Nanobody replacements against lactoylglutathione lyase

The surface this nanobody covers on lactoylglutathione lyase, from an Actinomycetes bacterium, is a hydrophobic patch of strand and loop residues with polar, partly acidic edges. All structures and binding effects here come from computation, not from laboratory measurement.

Target sequence: MKPVGVQHVSIGVHDLAASITFYNLLGMTVDPSRPTFSVDGAWMQAGAQQVHLILTEKATPGLENHFAVIVDDLEACLNELGEQGVDAFRLNHVQGAGRQAFINDPSGNVIELNQPD

Starting nanobody: EVQLVESGGGLVQPGGSLRLSCTASGMTGSIFQMGWYRQAPGNQRELAATILFSGNTLYADSVKGRFTISRDKNTVYLQMNSLKPEDTAVYYCHLGTIDPGGIFESYWGQGTQVTVSS

Here is the predicted structure of the unmutated complex.
């Protein structure tokens, strides 16, 4: 068995419109090819991968689970997000782990921004 | 040893108010979020309210406008107004931490009973 990559991550969100706006701030765009499902949602495109938003009232998954997006310039990204009111939790740099910071989306999901070494 | 000390539960009439508090101590990481979950008999534990590290708050739809969460350093409070019988549950303090290496951990209080009954 040889997987060729991660196709998507799927996350629950509490407000679909607010979440789409937030993921647009991260540089992701709505994939309009999403079929009609019994649950509302959106497919957000990030390079060759996607983040699938599923509208739900249920609690956000535990803190121990998150996904990361690769960024070219972490400081520039954090400055841009800060101007839009998005605060980040910065980590100390550990060589080989990349430069890392964490943000929350509007539903409390944890997202890592990672600038590789 | 992380400790969560909860207080403020009890028996109250419909329409009444209670204020829960929870103080965290013994953490080796930073507080990333603090909040309250609740579990009624026969149900799964569900979010009631949480404060994110940014200071932003999240509420379950069932409590919006009636509950207010706030935090002062290591202590989180839940002001519960206009209480309904449906709010009867054990309320658990939740603490989420992150260490400098990026490891998240969750901690739970022992729970405090809130009973709304005439």
């Amino acid at each position: 068995m040889k997987p060729v990559g991660v196709q998507h991550v799927s996350i629950g969100v509490h407000d679909l419109a607010a979440s789409i706006t937030f993921y647009n701030l991260l540089g992701m765009t709505v994939d309009p090819s999403r079929p009609t499902f019994s649950v509302d949602g959106a497919w957000m495109q990030a390079g060759a991968q996607q983040v699938h938003l599923i509208l739900t009232e249920k609690a956000t998954p535990g803190l121990e689970n998150h996904f990361a997006v690769i960024v070219d310039d972490l400081e520039a990204c954090l400055n841009e997000l800060g101007e839009q009111g998005v605060d980040a939790f910065r980590l100390n740099h550990v060589q080989g782990a990349g430069r890392q910071a964490f943000i929350n989306d509007p539903s409390g999901n944890v997202i890592e921004l990672n600038q590789p070494d | 040893e992380v400790q969560l000390v909860e207080s403020g539960g009890g028996l109250v009439q419909p329409g009444g108010s209670l204020r829960l508090s929870c103080t965290a101590s013994g953490m080796t990481g930073s507080i990333f979020q603090m909040g309250w979950y609740r579990q009624a008999p026969g149900n799964q534990r569900e979010l009631a309210a949480t404060i994110l590290f940014s200071g932003n708050t999240l509420y379950a739809d069932s409590v919006k406008g009636r509950f207010t969460i706030s935090r002062d350093k290591n202590t989180v409070y839940l002001q519960m107004n206009s209480l309904k019988p449906e709010d009867t549950a054990v309320y658990y303090c939740h603490l989420g931490t992150i260490d400098p290496g990026g490891i998240f951990e969750s901690y739970w209080g022992q729970g405090t009973q809130v009973t709304v009954s005439s």

Numbering runs sequentially along each chain, not by an antibody scheme. At the start, binder Phe32, Ile98 and Phe104 cover the patch formed by target Leu63, Phe89 and Phe102, with CDR2 alongside. Each trial alters the baseline, the best design so far.

1. Does F32I/S54T/I98T improve predicted binding? Result: No, it makes it far worse. Binder Phe32 (CDR1) and Ile98 (CDR3) share target Phe89 and Phe102, while Ser54 (CDR2) only grazes target Asp87. The variant has no reliable placement, perhaps because two smaller side chains cover the patch poorly.

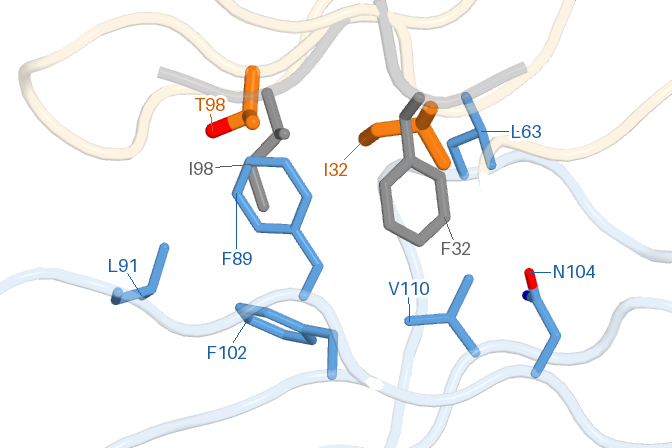
F32I and I98T laid onto the earlier pose near target Leu63, Phe89 and Phe102, with old side chains gray, new ones orange and target residues blue. Dashes in these pictures mark polar contacts in a single prediction; the description keeps to bonds found in a majority of the models.

2. Does L52Y/L58W/P100Y retain less predicted affinity than the baseline? Result: No, it holds more. In CDR2, Tyr52 lies against target Ser107 and Gly108, where leucine met Asn104 and Gly108. Trp58 trades target Ser107 for His14, Lys58, Ala59 and a hydrogen bond to the Glu57 backbone. In CDR3, where proline scarcely reached the target, Tyr100 contacts Phe89 and pairs backbones with Asn92. Binder Ser54 and Asn56 gain hydrogen bonds to target Asn104 and Pro106, although binder Phe53 loses Phe89 and Phe104 loses Val110. Broader aromatic coverage may explain the gain, but no replacement earns individual credit. All three carry forward.

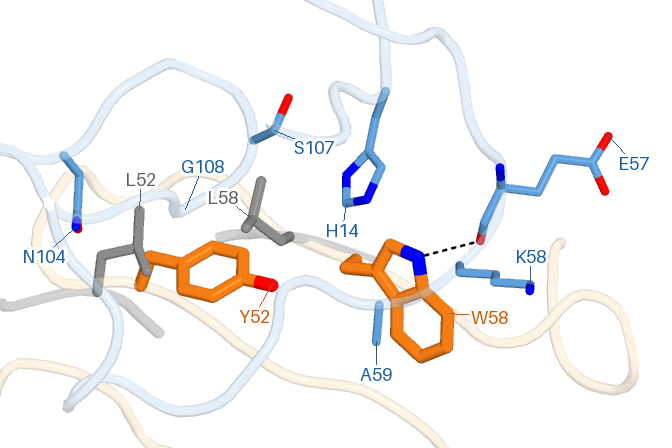
L58W and L52Y with target His14, Glu57, Lys58, Ala59, Ser107 and Gly108.

3. Is predicted binding preserved in the Y52F variant? Result: No, it is greatly reduced. Without the hydroxyl, the binder's ring shifts from target Ser107 toward Asn104, keeping Gly108. Binder Phe53 regains target Phe89, but Trp58 loses Lys58 and its bond to Glu57. Tyrosine may help seat CDR2.

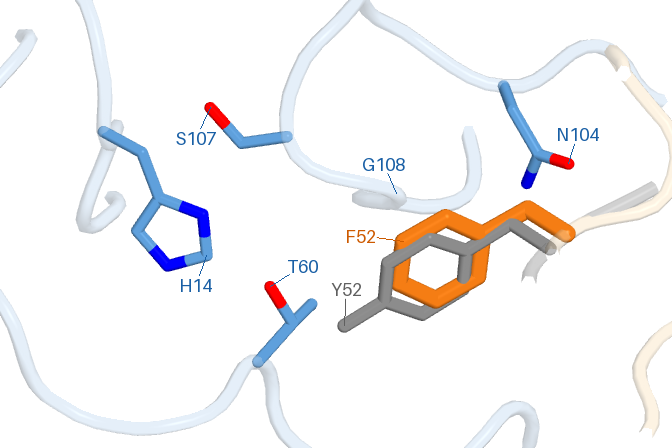
Y52F with target Asn104, Ser107 and Gly108.

4. Is predicted binding better after Y52W/G96A/F104L, or not? Result: Not. It is far worse, and the pose is uncertain. Tryptophan may crowd target Ser107 and Gly108, while leucine removes the CDR3 ring that meets target Leu63, Glu64, His66 and Phe102. Binder Gly96, also in CDR3, only brushes target Leu63.

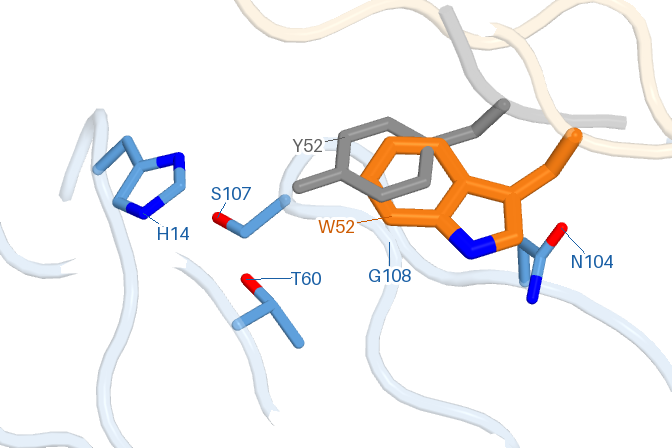
Y52W with target Asn104, Ser107 and Gly108.

5. Does N56F/W58Q/I98V improve modelled binding? Result: No, it worsens it sharply, leaving no dependable pose. Phenylalanine cannot supply binder Asn56's hydrogen bond to the target Pro106 backbone, glutamine lacks Trp58's broad face, and valine shortens Ile98 over the patch. Any of these could contribute.

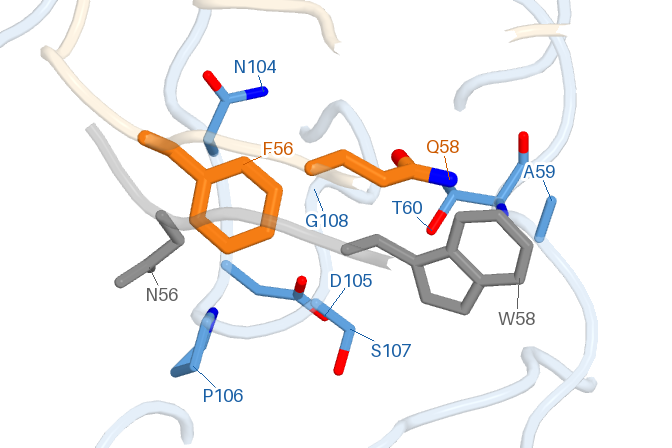
W58Q and N56F with target Ala59, Thr60, Pro106 and Ser107.

6. Does S30P/Y52F/E105A retain less predicted affinity than the baseline? Result: Yes, much less. Binder position 30 (CDR1) still touches target Phe89, and position 105 (CDR3) has no lasting contact either way. Phe52 again shifts toward target Asn104, which loses its contacts with binder Phe32, Phe53 and Ser54. New contacts from binder Trp58 to His14 and Ile98 to Leu91 apparently do not compensate.

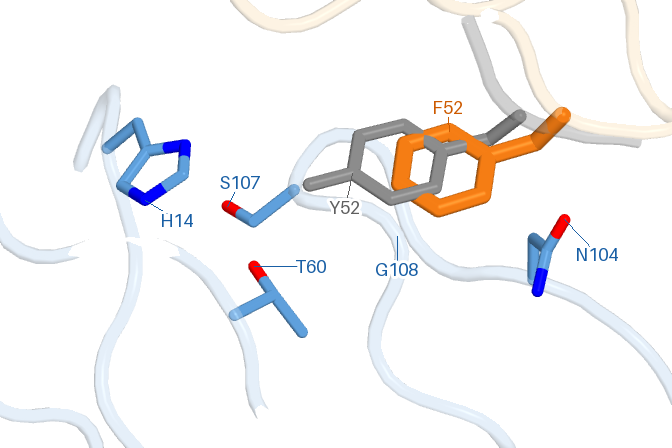
Y52F with target His14, Asn104, Ser107 and Gly108.

7. Is predicted binding preserved with Y52Q/G101L/F104Y? Result: No, it falls steeply, and no clear pose emerges. Glutamine removes the ring beside target Gly108, leucine adds bulk in CDR3 where glycine skims target Leu91, and tyrosine adds a hydroxyl to the ring on the patch. Their effects cannot be separated here.

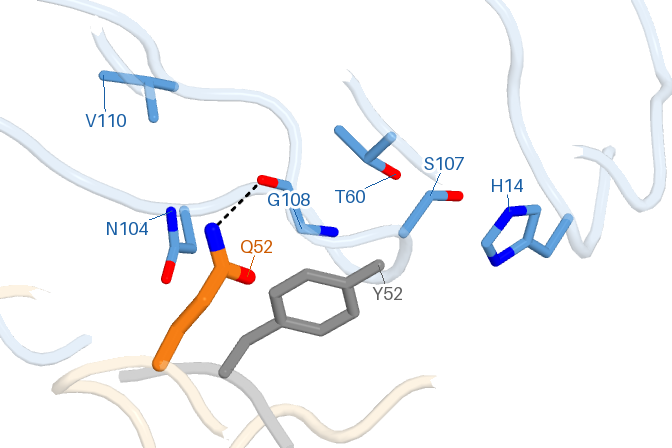
Y52Q with target Asn104, Ser107, Gly108 and Val110.

8. Is predicted binding better after S30D, or not? Result: Not. It is worse. Binder Asp30 touches target Phe89 as serine did, and binder Phe53 gains that contact too. The contacts do not explain the decline, though a charge beside a hydrophobic ring may be costly.

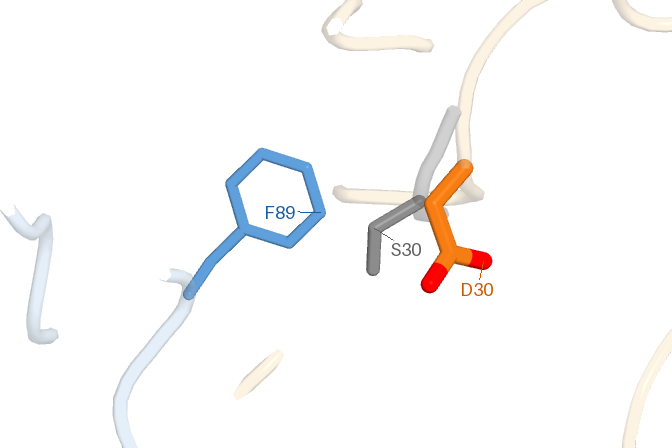
S30D with target Phe89.

9. Does F32E/Y52F/N56Q improve predicted binding? Result: No, it makes it much worse, with no trustworthy placement. Binder Phe32 contacts target Leu63, Phe89, Phe102, Asn104 and Val110, a largely nonpolar setting that probably disfavors glutamate. Glutamine lengthens the side chain bonded to target Pro106, and Y52F is already unfavorable alone.

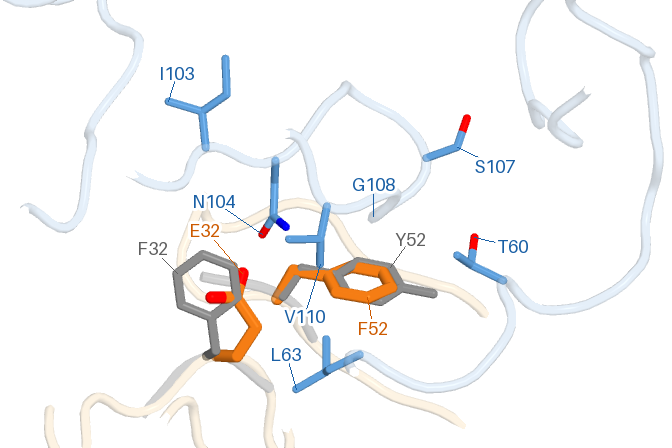
F32E and Y52F laid onto the earlier pose near target Leu63, Asn104, Gly108 and Val110.

10. Does Y52H retain less predicted affinity than the baseline? Result: Yes, far less. Tyrosine rests on target Ser107 and Gly108, whereas histidine yields no settled pose. A smaller polar ring seems unable to stand in for it.

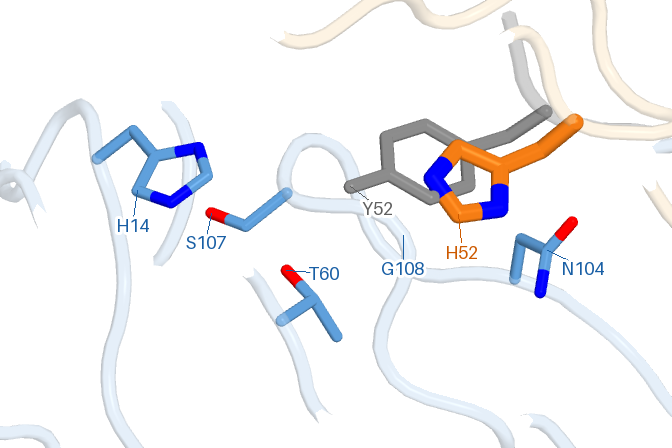
Y52H with target Asn104, Ser107 and Gly108.

11. Is predicted binding preserved in the G101F variant? Result: Preserved and improved. Binder Gly101 only skims target Leu91, but phenylalanine reaches Val94. The added hydrophobic contact plausibly extends the CDR3 interface, and Phe101 joins the baseline.

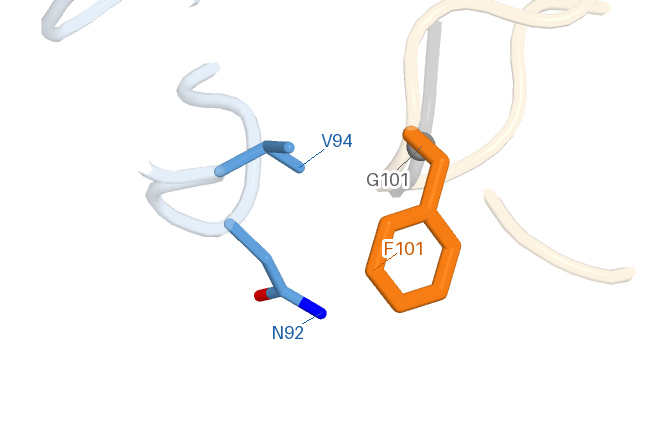
G101F with target Asn92 and Val94.

12. Is predicted binding better after F53L/D99E/F104H, or not? Result: Not. It is far worse, and the placement is unreliable. Leucine replaces the CDR2 ring against target Asp87 and Ala88, while histidine brings polarity to Leu63 and Phe102. Binder Asp99 hardly meets target Phe89 and Leu91, so the lost phenylalanines are likelier causes.

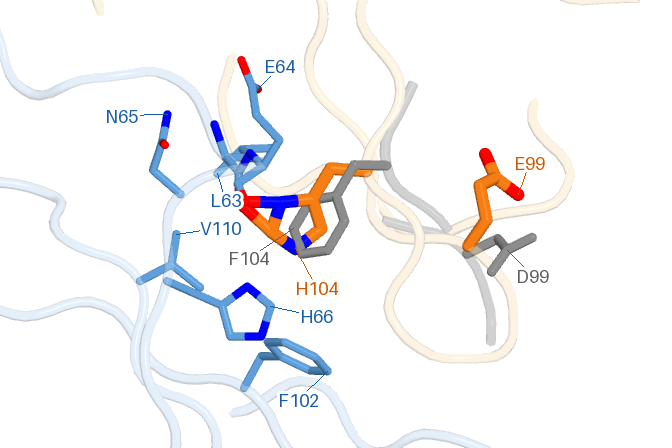
F104H and D99E with target Leu63, Glu64, His66 and Phe102.

13. Does F53W/N56D/G96R improve modelled binding? Result: No, it weakens it greatly, with no convincing pose. Tryptophan enlarges the ring beside target Asp87, aspartate cannot donate asparagine's hydrogen bond to the Pro106 backbone, and arginine brings bulk and charge near Leu63. No single cause is isolated.

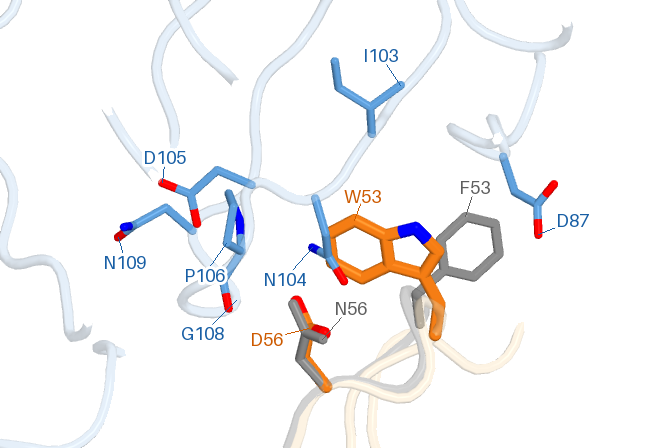
F53W and N56D laid onto the earlier pose near target Asp87, Asn104 and Pro106.

14. Does F104Y retain less predicted affinity than the baseline? Result: Yes, far less. Binder Phe104 sits among target Leu63, Glu64, His66 and Phe102, and one added hydroxyl leaves the pose unresolved. The site may demand a close, nonpolar fit, consistent with the leucine and histidine variants.

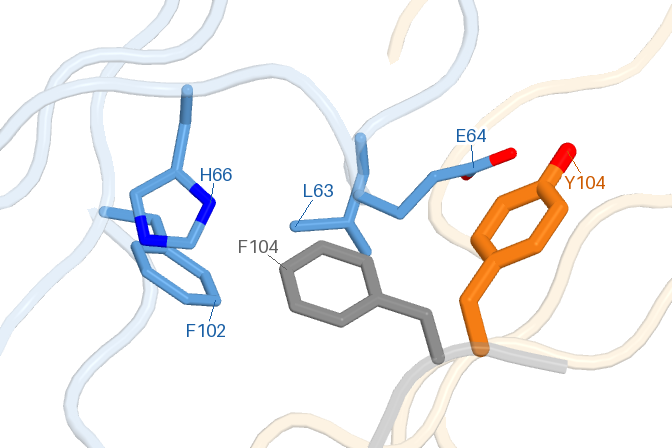
F104Y with target Leu63, Glu64, His66 and Phe102.

15. Is predicted binding preserved with Y52R/W58T/Y100D? Result: No, it is sharply reduced. The three aromatics lose their contacts and the binder adopts a different pose. Arg52 forms a salt bridge with target Asp40, Thr58 grazes Leu55, and Asp100 finds no stable partner. The new charge pair seems a poor substitute for aromatic packing.

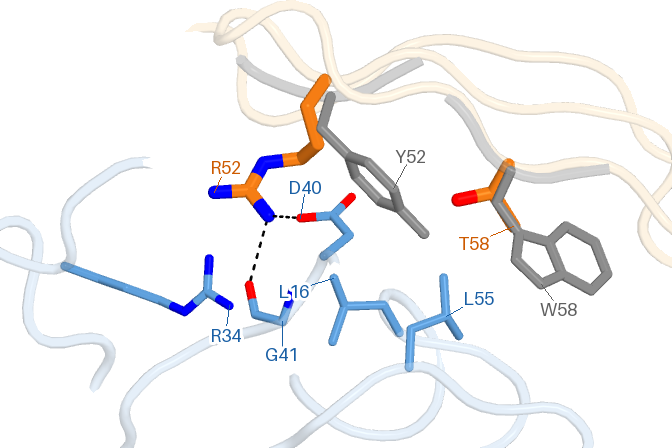
Y52R and W58T, with the old binder laid onto the new pose, near target Asp40 and Leu55.

16. Is predicted binding better after Y52F, now alongside Phe101, or not? Result: Not. It is far worse. This time the ring keeps target Ser107 and Gly108, while binder Phe32 exchanges target Phe89 for Val110. The hydroxyl appears important, though these contacts do not show why.

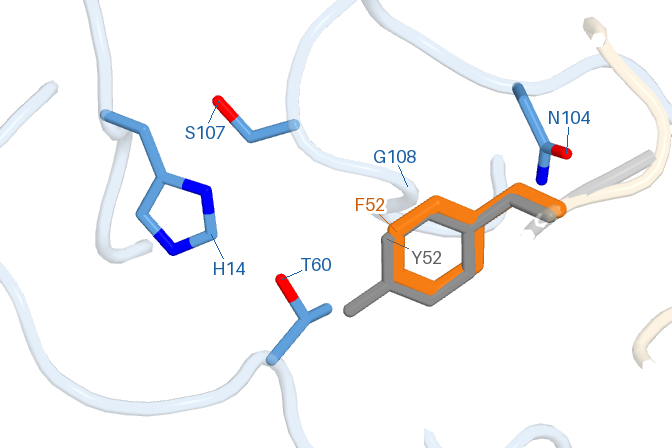
Y52F with target Thr60, Ser107 and Gly108.

17. Does I98S improve predicted binding? Result: No, it makes it worse. Serine still touches target Phe89 and Phe102, but binder Phe32 loses target Asn104 and binder Phe104 loses His66. Isoleucine's nonpolar bulk probably fills the patch and supports the neighboring rings.

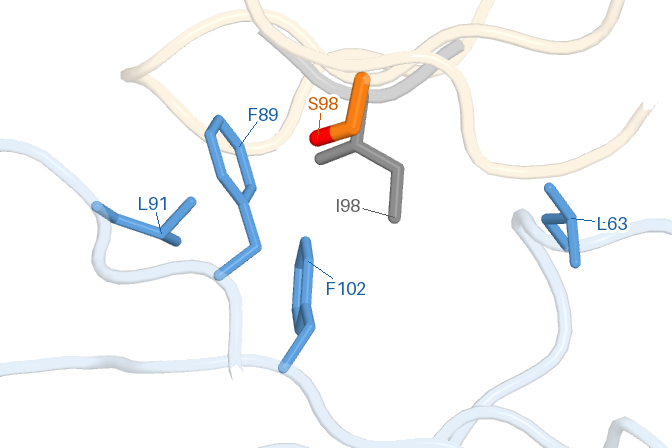
I98S with target Leu63, Phe89 and Phe102.

18. Does Y100R retain less predicted affinity than the baseline? Result: Yes, far less. Arginine keeps the packing and backbone pairing with target Asn92 but loses Phe89, and binder Phe104 loses target His66. The backbone bond alone seems insufficient without the ring.

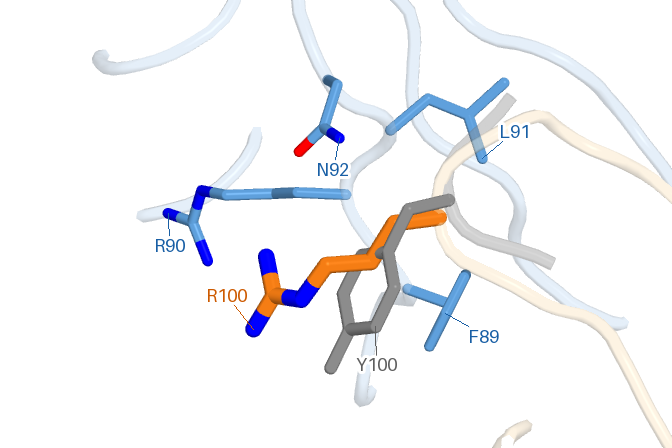
Y100R with target Phe89, Leu91 and Asn92.

The best design comes from trial 11 and carries L52Y/L58W/P100Y/G101F. Its predicted binding is far better than the starting design's, with moderate confidence in the interface.

Final nanobody: EVQLVESGGGLVQPGGSLRLSCTASGMTGSIFQMGWYRQAPGNQRELAATIYFSGNTWYADSVKGRFTISRDKNTVYLQMNSLKPEDTAVYYCHLGTIDYFGIFESYWGQGTQVTVSS

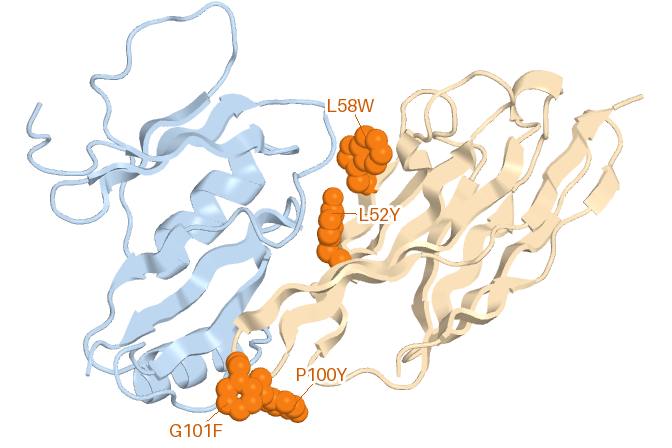
The final complex, target pale blue and binder pale orange, with side chains that differ from the start as orange spheres.

The predictions favor hydrophobic cover for target Leu63, Phe89 and Phe102, supplied by binder Phe32, Ile98 and Phe104. Around that core, they favor tyrosine specifically at 52 against target Ser107 and Gly108, Tyr100 against Phe89 and Asn92, and Phe101 reaching Val94. Binder Phe53 beside target Asp87, Asn56 bonded to Pro106, and Trp58 across His14, Lys58 and Ala59 also look worth keeping, though they, like Phe32, are never changed alone. The predictions disfavor phenylalanine or histidine at binder position 52, a hydroxyl on the ring at 104, a small polar residue at 98, and charged replacements at 30 or 100 beside target Phe89.